# Reading an antibody interface with a viral HNH endonuclease

The starting design is an antibody Fv that sits against a viral HNH endonuclease mainly through CDR-H3 and CDR-L2. All structures and binding effects here are model predictions, and experiments might show otherwise.

Target: MYISKKMKCISVNHGRSGMFKPGEIYMAQKLKSSTGSFYVRNSKGHLMFLNGGEGTKVMAHAMVIAEFEEVKDGDK

Starting design: VH: EVQLVESGPALVKPTQTLTLTCSFSGFSLSTSGIDVSWIRQPPGKALEWLALIRRSDGSDYITYSSSLKTRLTISKDTSKSQVVLTMTNMDPVDTATYYCARTYHFDEGGRFFFYLWGRGTLVTVSS VL: QPVLTQPPSASGTPGQRVTISCSGSSSITGKSVVSWYQQVPGTAPKLLIYGPDFYSSGVPDRFSGSKSATSASLAISGLQSEDEADYYCAATDSSLKIPGVFGGGTKLTVL

Folding the sequences together gives this model.
């Protein structure tokens, strides 16, 4: 069983513009029983972890690839 | 960004029991538990998986390498953010770098992979 | 005998494409999902790819994984000198009699 949440891309590292687009919404998923990070599918079809910023950033070592914020349902 | 750090003795005599600790630092994403494997690598040789401790439905599940099962014990202390591996009756052939690694279960079928590794700790078993 | 077989070595020149195979019994590679790890000498392994879709965030686009009926392959296009490392495949499943199996590793040399 999988759990999902919507994540809006806020920013993308200037060298990584082909992976995510600011303003677009991505579905983050993970297996409900998993102790690991949620993952998102980037624009090239690859799954990547939200492994930084307490689940808001895709990180390569210390470099931020992209930053996201959670989209709450039913907010007005 | 989460980091794992192995610690334990660098030198162990034959027949002694090895105790290794995997400590976690950095932030943890919104999960209540940590799934961890231990893997070792003798100098110049291949990686060998040893043990897994997994959290599922509020319980911990433990799986060992079948060839080493009688010598291994894995446990965790969530209050200290640590996982502990104990290996009894050490022998010179057990000389290796020991890694702890976070595991990820991508599906319900029990399949897993090692998405974040510690730096490893070399354990030499010699008289 | 090893459950997952990799060639012990592979080589290429800068800019070329290299593939590294990982084969085993059909119950392991044919229906299982393989993960790939890179180990630069003197460092810990790091995840590159799990299956055809999952890519670790720091992995360059020139790395890709594929699967046939009986084997998995890691491909590196546009080979660069920093790709010189050991590469391991693994098949791991806690429901199996042998839950964790690594291949023997492939030493990649960039000429």

Numbering runs sequentially along each chain; binder residues are marked VH or VL. Aromatic side chains from both loops gather around target Tyr39, Leu47 and Phe49. VL Asp53 and Asp61 form salt bridges with target Arg41 and Lys44, while VH Asp35 and Arg102 hydrogen-bond to target Thr35. Each variant is compared with the parent sequence, the best design so far.

## VH Phe106Leu/Tyr115His

VH Phe106 rests on target Tyr39 and Leu47, its backbone bonding to Tyr2; VH Tyr115 touches target Phe49. Will smaller side chains serve?

Result: The pair is predicted to be deleterious, with no reliable pose. Both mutations may reduce coverage of the hydrophobic patch.

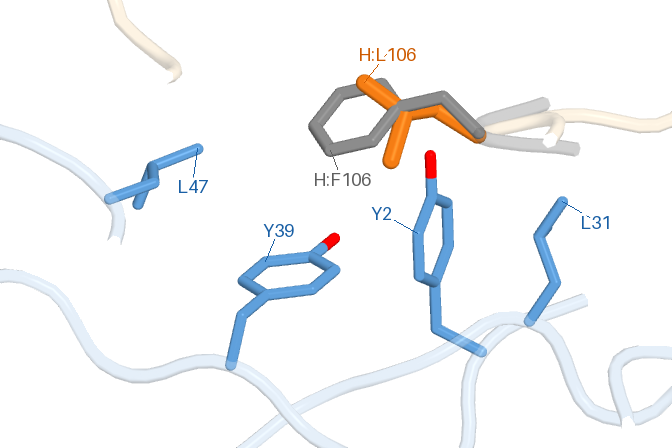
VH Phe106Leu near target Tyr2, Leu31, Tyr39 and Leu47, with the old side chain gray, the new one orange and target residues blue. These views use one predicted model apiece and draw its polar contacts as dashes; only those that persist from model to model count as bonds in the text.

## VH Tyr104Ser and VL Tyr55Val

VH Tyr104 contacts target Gly36, Tyr39 and Phe49 and hydrogen-bonds to the Ser37 backbone. VL Tyr55 lies against target His46 and pairs backbones with Leu47. What happens without these rings?

Result: The predicted effect is deleterious, and placement becomes uncertain. Serine and valine probably leave too much surface uncovered.

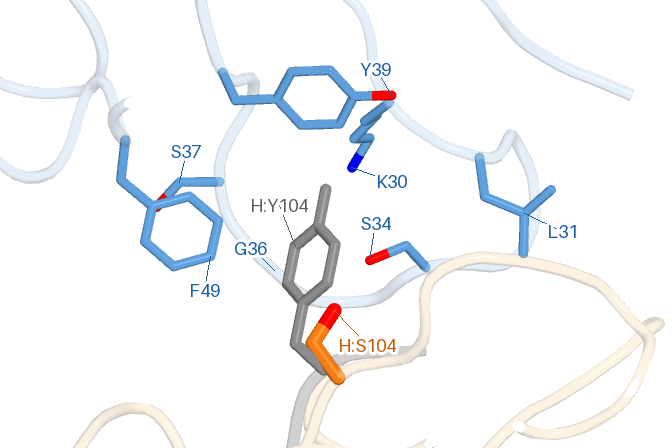
VH Tyr104Ser, overlaid on the parent pose, near target Ser37, Tyr39 and Phe49.

## VH Asp35Glu and VL Tyr55Ser

VH Asp35 hydrogen-bonds to target Thr35, and VL Tyr55 covers target His46. How do a longer acid and a small polar residue fare?

Result: They are predicted to be deleterious, leaving no dependable pose. Glutamate may overreach, or the ring may be missed.

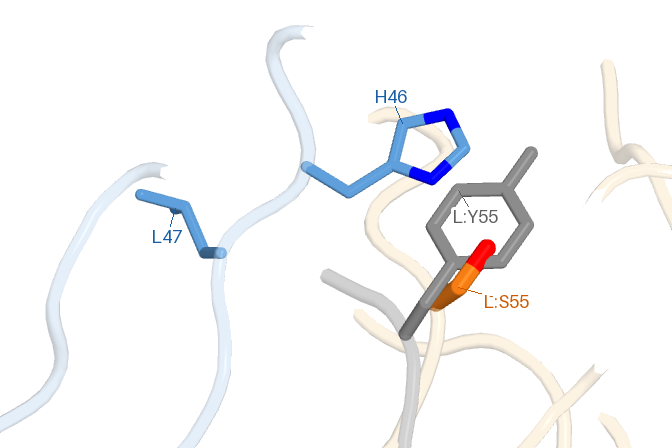
VL Tyr55Ser, overlaid on the parent pose, beside target His46 and Leu47.

## VH Gly33His/Tyr104Phe

VH Gly33 grazes target Thr35, while VH Tyr104 bonds to the target Ser37 backbone. What follows from adding a ring and removing a hydroxyl?

Result: This variant is predicted to be deleterious and cannot be placed confidently. Phenylalanine cannot make the hydroxyl's bond, and histidine could crowd its loop.

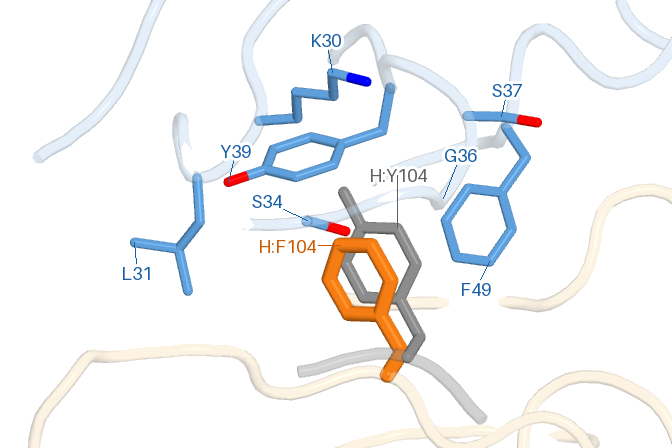
VH Tyr104Phe near target Gly36, Ser37, Tyr39 and Phe49.

## VH Phe27Trp and VL Tyr55Leu

VH Phe27 has no stable target contact; VL Tyr55 meets target His46 and Leu47. Do tryptophan and leucine suit these sites?

Result: The prediction is deleterious, with the pose unresolved. Leucine may poorly replace a flat ring against histidine, although tryptophan could also disturb CDR-H1.

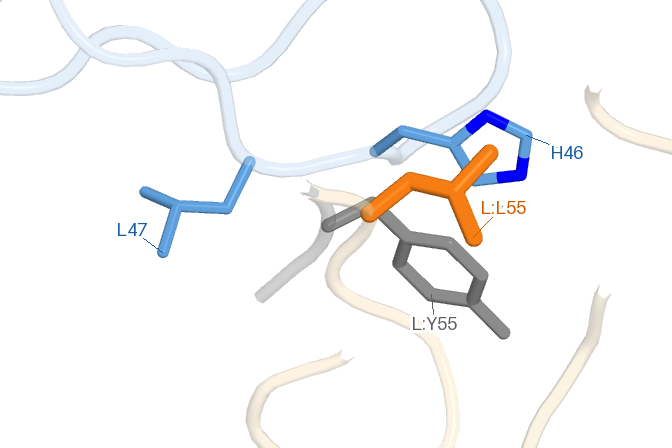
VL Tyr55Leu beside target His46 and Leu47.

## VH Tyr104Phe/Phe106Ile

Both VH residues touch target Tyr39, with Tyr104 also reaching Phe49 and Phe106 reaching Leu47. Is hydrophobic character enough?

Result: The mutations are predicted to be deleterious, and no trustworthy pose emerges. The hydroxyl at VH 104, the ring at VH 106, or both may matter.

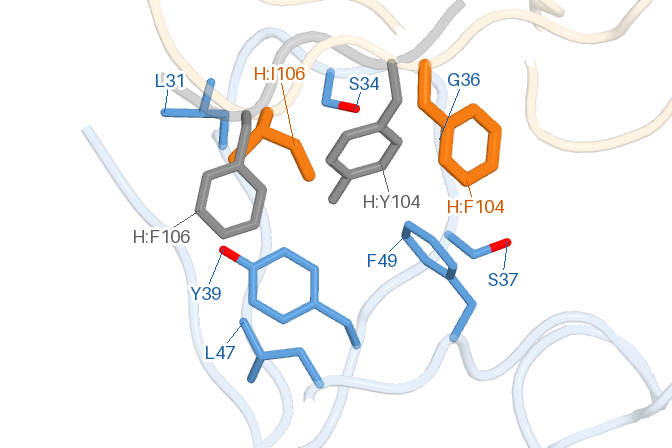
VH Tyr104Phe/Phe106Ile near target Ser37, Tyr39, Leu47 and Phe49.

## VL Ser56Glu/Ser57Ala

VL Ser56 makes no lasting contact, and VL Ser57 hydrogen-bonds to the target Met59 backbone. What does replacing both serines do?

Result: The change is predicted to be strongly beneficial and enters the parent sequence. VL Ala57 gives up the bond and nestles against target Ala60, while VL Glu56 brushes target Phe49. A small nonpolar contact may suit this spot, but the mutations cannot be credited separately.

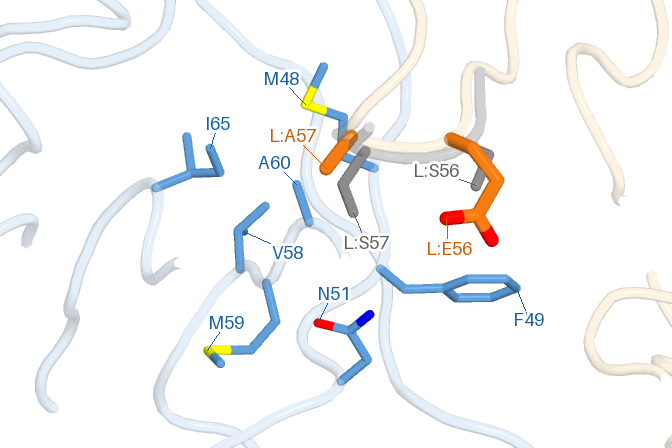
VL Ser56Glu/Ser57Ala near target Phe49, Met59 and Ala60.

## VH Gly33Ser and VL Ala57Lys

VH Gly33 skims target Thr35, and VL Ala57 sits against target Ala60. How do larger, polar residues compare?

Result: A strongly deleterious effect is predicted, with no convincing pose. Lysine may be too long and charged for alanine's place, though losing glycine could contribute.

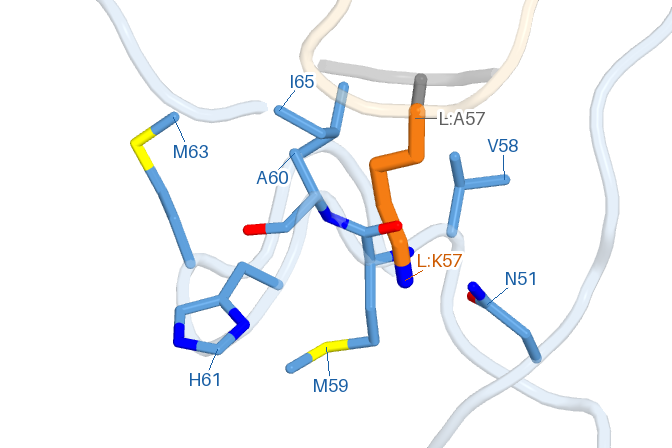
VL Ala57Lys, overlaid on the parent pose, near target Met59, Ala60 and Ile65.

## VH His105Leu and VL Phe54Leu

VH His105 touches target Leu31 and bonds through its backbone to Ser34. VL Phe54 spans target Tyr39, Leu47 and Phe49. Can leucine stand in for each ring?

Result: The pair is predicted to be beneficial and is carried forward. VH Leu105 keeps the same partners, plausibly matching nonpolar target Leu31 better. VL Leu54 retains target Leu47 and Phe49 but leaves Tyr39, and VH Tyr104 gains packing against target Ser37.

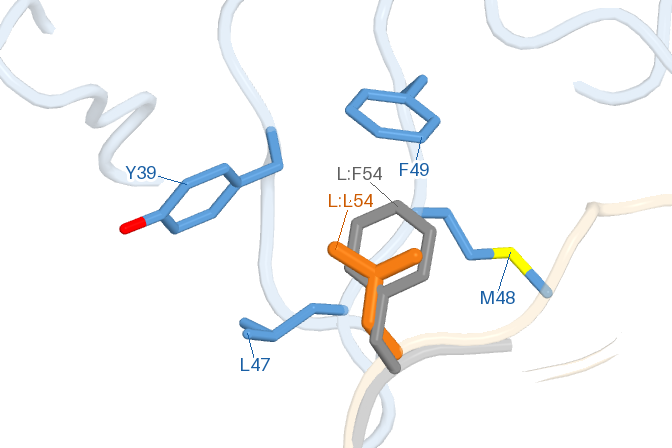
VL Phe54Leu near target Tyr39, Leu47 and Phe49.

## VH Leu105His/Asp107Met

VH Leu105 contacts target Leu31 and Ser34; VH Asp107 only grazes target Tyr2 and Leu31. What if histidine returns alongside methionine?

Result: This is predicted to be strongly deleterious, and the placement is unreliable. Histidine allowed a pose earlier, so losing the aspartate, which might shape the loop, may add to any cost of reverting.

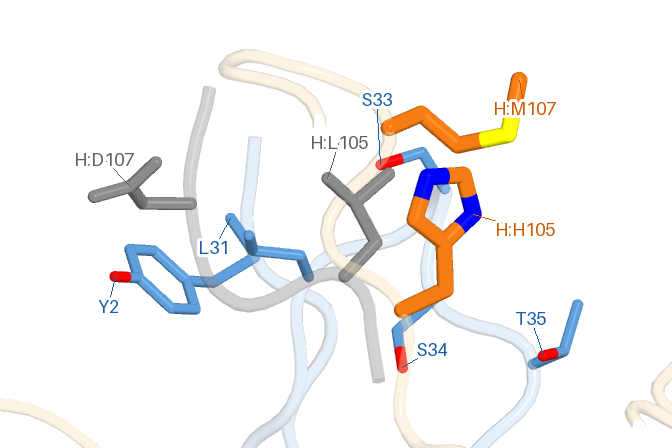
VH Leu105His/Asp107Met near target Tyr2, Leu31 and Ser34.

## VL Asp53Trp/Tyr55Val

Both VL residues pair backbones with target Leu47. Asp53 also leans on it, though it no longer bridges to Arg41, and Tyr55 covers His46. Can the aromatic bulk move along the loop?

Result: The swap is predicted to be strongly deleterious. Both positions keep their contacts, while VH Phe106 regains its backbone bond to target Tyr2 and VH Glu108 stops packing there. These shifts explain little; removing an acid near target Arg41 or shrinking VL 55 may be responsible.

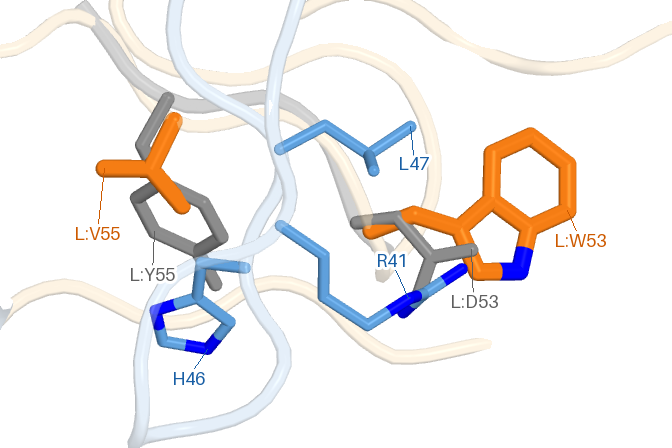
VL Asp53Trp/Tyr55Val near target Arg41, His46 and Leu47.

## VH Arg55Tyr and VL Asp53Glu

VH Arg55 lightly touches target Ser33 and Thr35, and VL Asp53 lies on target Leu47. What do a ring and a longer acid bring?

Result: They are predicted to be beneficial and join the parent sequence. VH Tyr55 settles against target Thr35. VL Glu53 keeps its hold on target Leu47 and restores the Arg41 salt bridge, probably through extra reach. Either mutation could supply the gain.

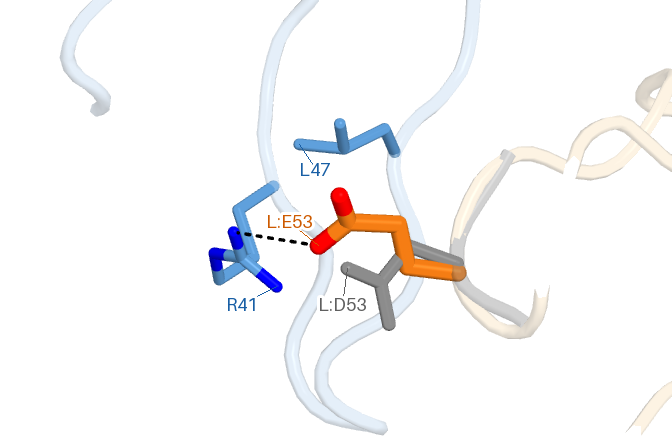
VL Asp53Glu beside target Arg41 and Leu47.

## VH Phe113Met and VL Val33Pro

VH Phe113 rests on target Phe49, while VL Val33 has no regular target partner. How do methionine and proline compare?

Result: The variant is predicted to be neutral and is not kept. VH Met113 still meets target Phe49, suggesting a flexible hydrophobe can serve. VL Pro33 gains no contact, and VH Asp35 loses its backbone bond to target Thr35.

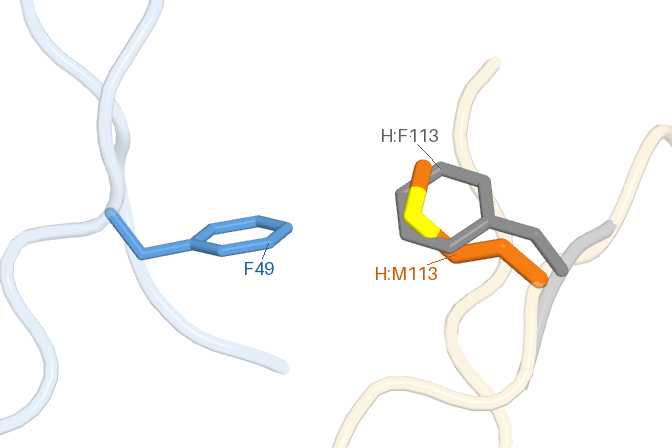
VH Phe113Met beside target Phe49.

## VH Ile34Met and VL Thr29Ile

VH Ile34 brushes target Thr35, and VL Thr29 makes no consistent contact. Do these peripheral positions matter?

Result: The mutations are predicted to be deleterious. Both new residues engage the target as little as the old ones, so contacts do not explain the loss.

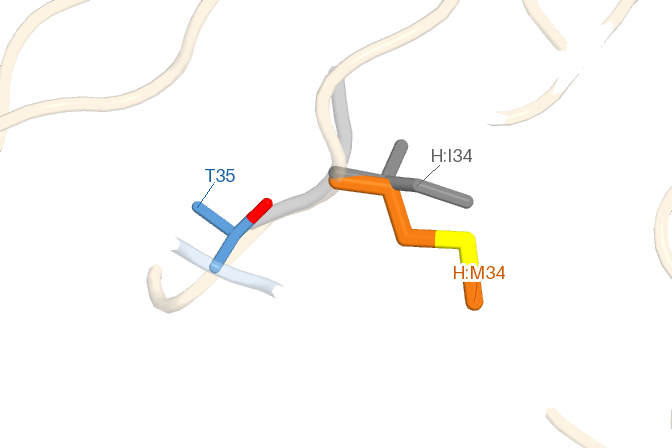
VH Ile34Met near target Thr35.

## VH Gly110Arg/Phe113Met

VH Gly110 has no persistent target contact, while VH Phe113 touches target Phe49. How does CDR-H3 respond to arginine and methionine?

Result: The predicted outcome is strongly deleterious. VH Met113 keeps its contact, VH Arg110 finds none, and VH Leu105 adds packing against target Ser33 and Ser34. Methionine was tolerated earlier, so suspicion falls on replacing glycine, which may permit a needed turn.

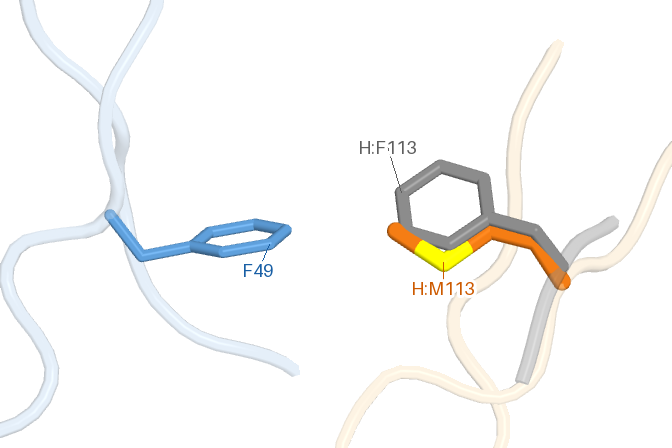
VH Phe113Met next to target Phe49.

## VH Gly110Arg and VL Thr29Ile

Neither VH Gly110 nor VL Thr29 steadily touches the target. What happens when they change together?

Result: The combination is predicted to be strongly deleterious, without a credible pose. Both variants bearing VH Arg110 fare poorly, consistent with a disturbed loop, though VL Ile29 may share the blame.

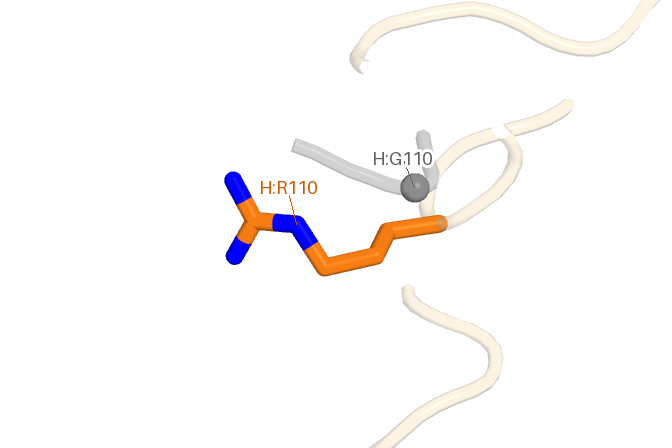
VH Gly110Arg, with no target residue close enough to be drawn.

## What the predictions favor

The best design carries VH Arg55Tyr/His105Leu and VL Asp53Glu/Phe54Leu/Ser56Glu/Ser57Ala. It has a confidently modelled interface and is predicted to bind far better than the start.

Final design: VH: EVQLVESGPALVKPTQTLTLTCSFSGFSLSTSGIDVSWIRQPPGKALEWLALIRYSDGSDYITYSSSLKTRLTISKDTSKSQVVLTMTNMDPVDTATYYCARTYLFDEGGRFFFYLWGRGTLVTVSS VL: QPVLTQPPSASGTPGQRVTISCSGSSSITGKSVVSWYQQVPGTAPKLLIYGPELYEAGVPDRFSGSKSATSASLAISGLQSEDEADYYCAATDSSLKIPGVFGGGTKLTVL

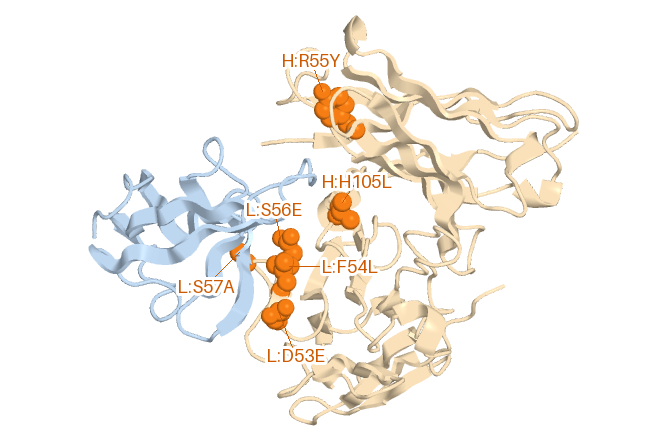
The final complex, with the target pale blue, the binder pale orange and side chains that differ from the start as orange spheres.

The predictions favor hydrophobic cover for target Tyr39, Leu47 and Phe49: rings at VH 104, 106 and 115, phenylalanine or methionine at VH 113, and leucine at VL 54. Tyrosine suits VH 104, which bonds to the target Ser37 backbone, and VL 55, which covers target His46.

Around this core, they favor VL Glu53 and Asp61 opposite target Arg41 and Lys44, a small VL Ala57 against Ala60 with VL Glu56 beside it, and VH Leu105 against Leu31. VH Asp35, Tyr55 and Arg102 hold target Thr35.

They disfavor shrinking VH Tyr104, VH Phe106 or VL Tyr55, placing tryptophan at VL 53 or lysine at VL 57, and replacing VH Gly33, Asp107 or Gly110. Because mutations came in pairs, these preferences remain inferences for any single position.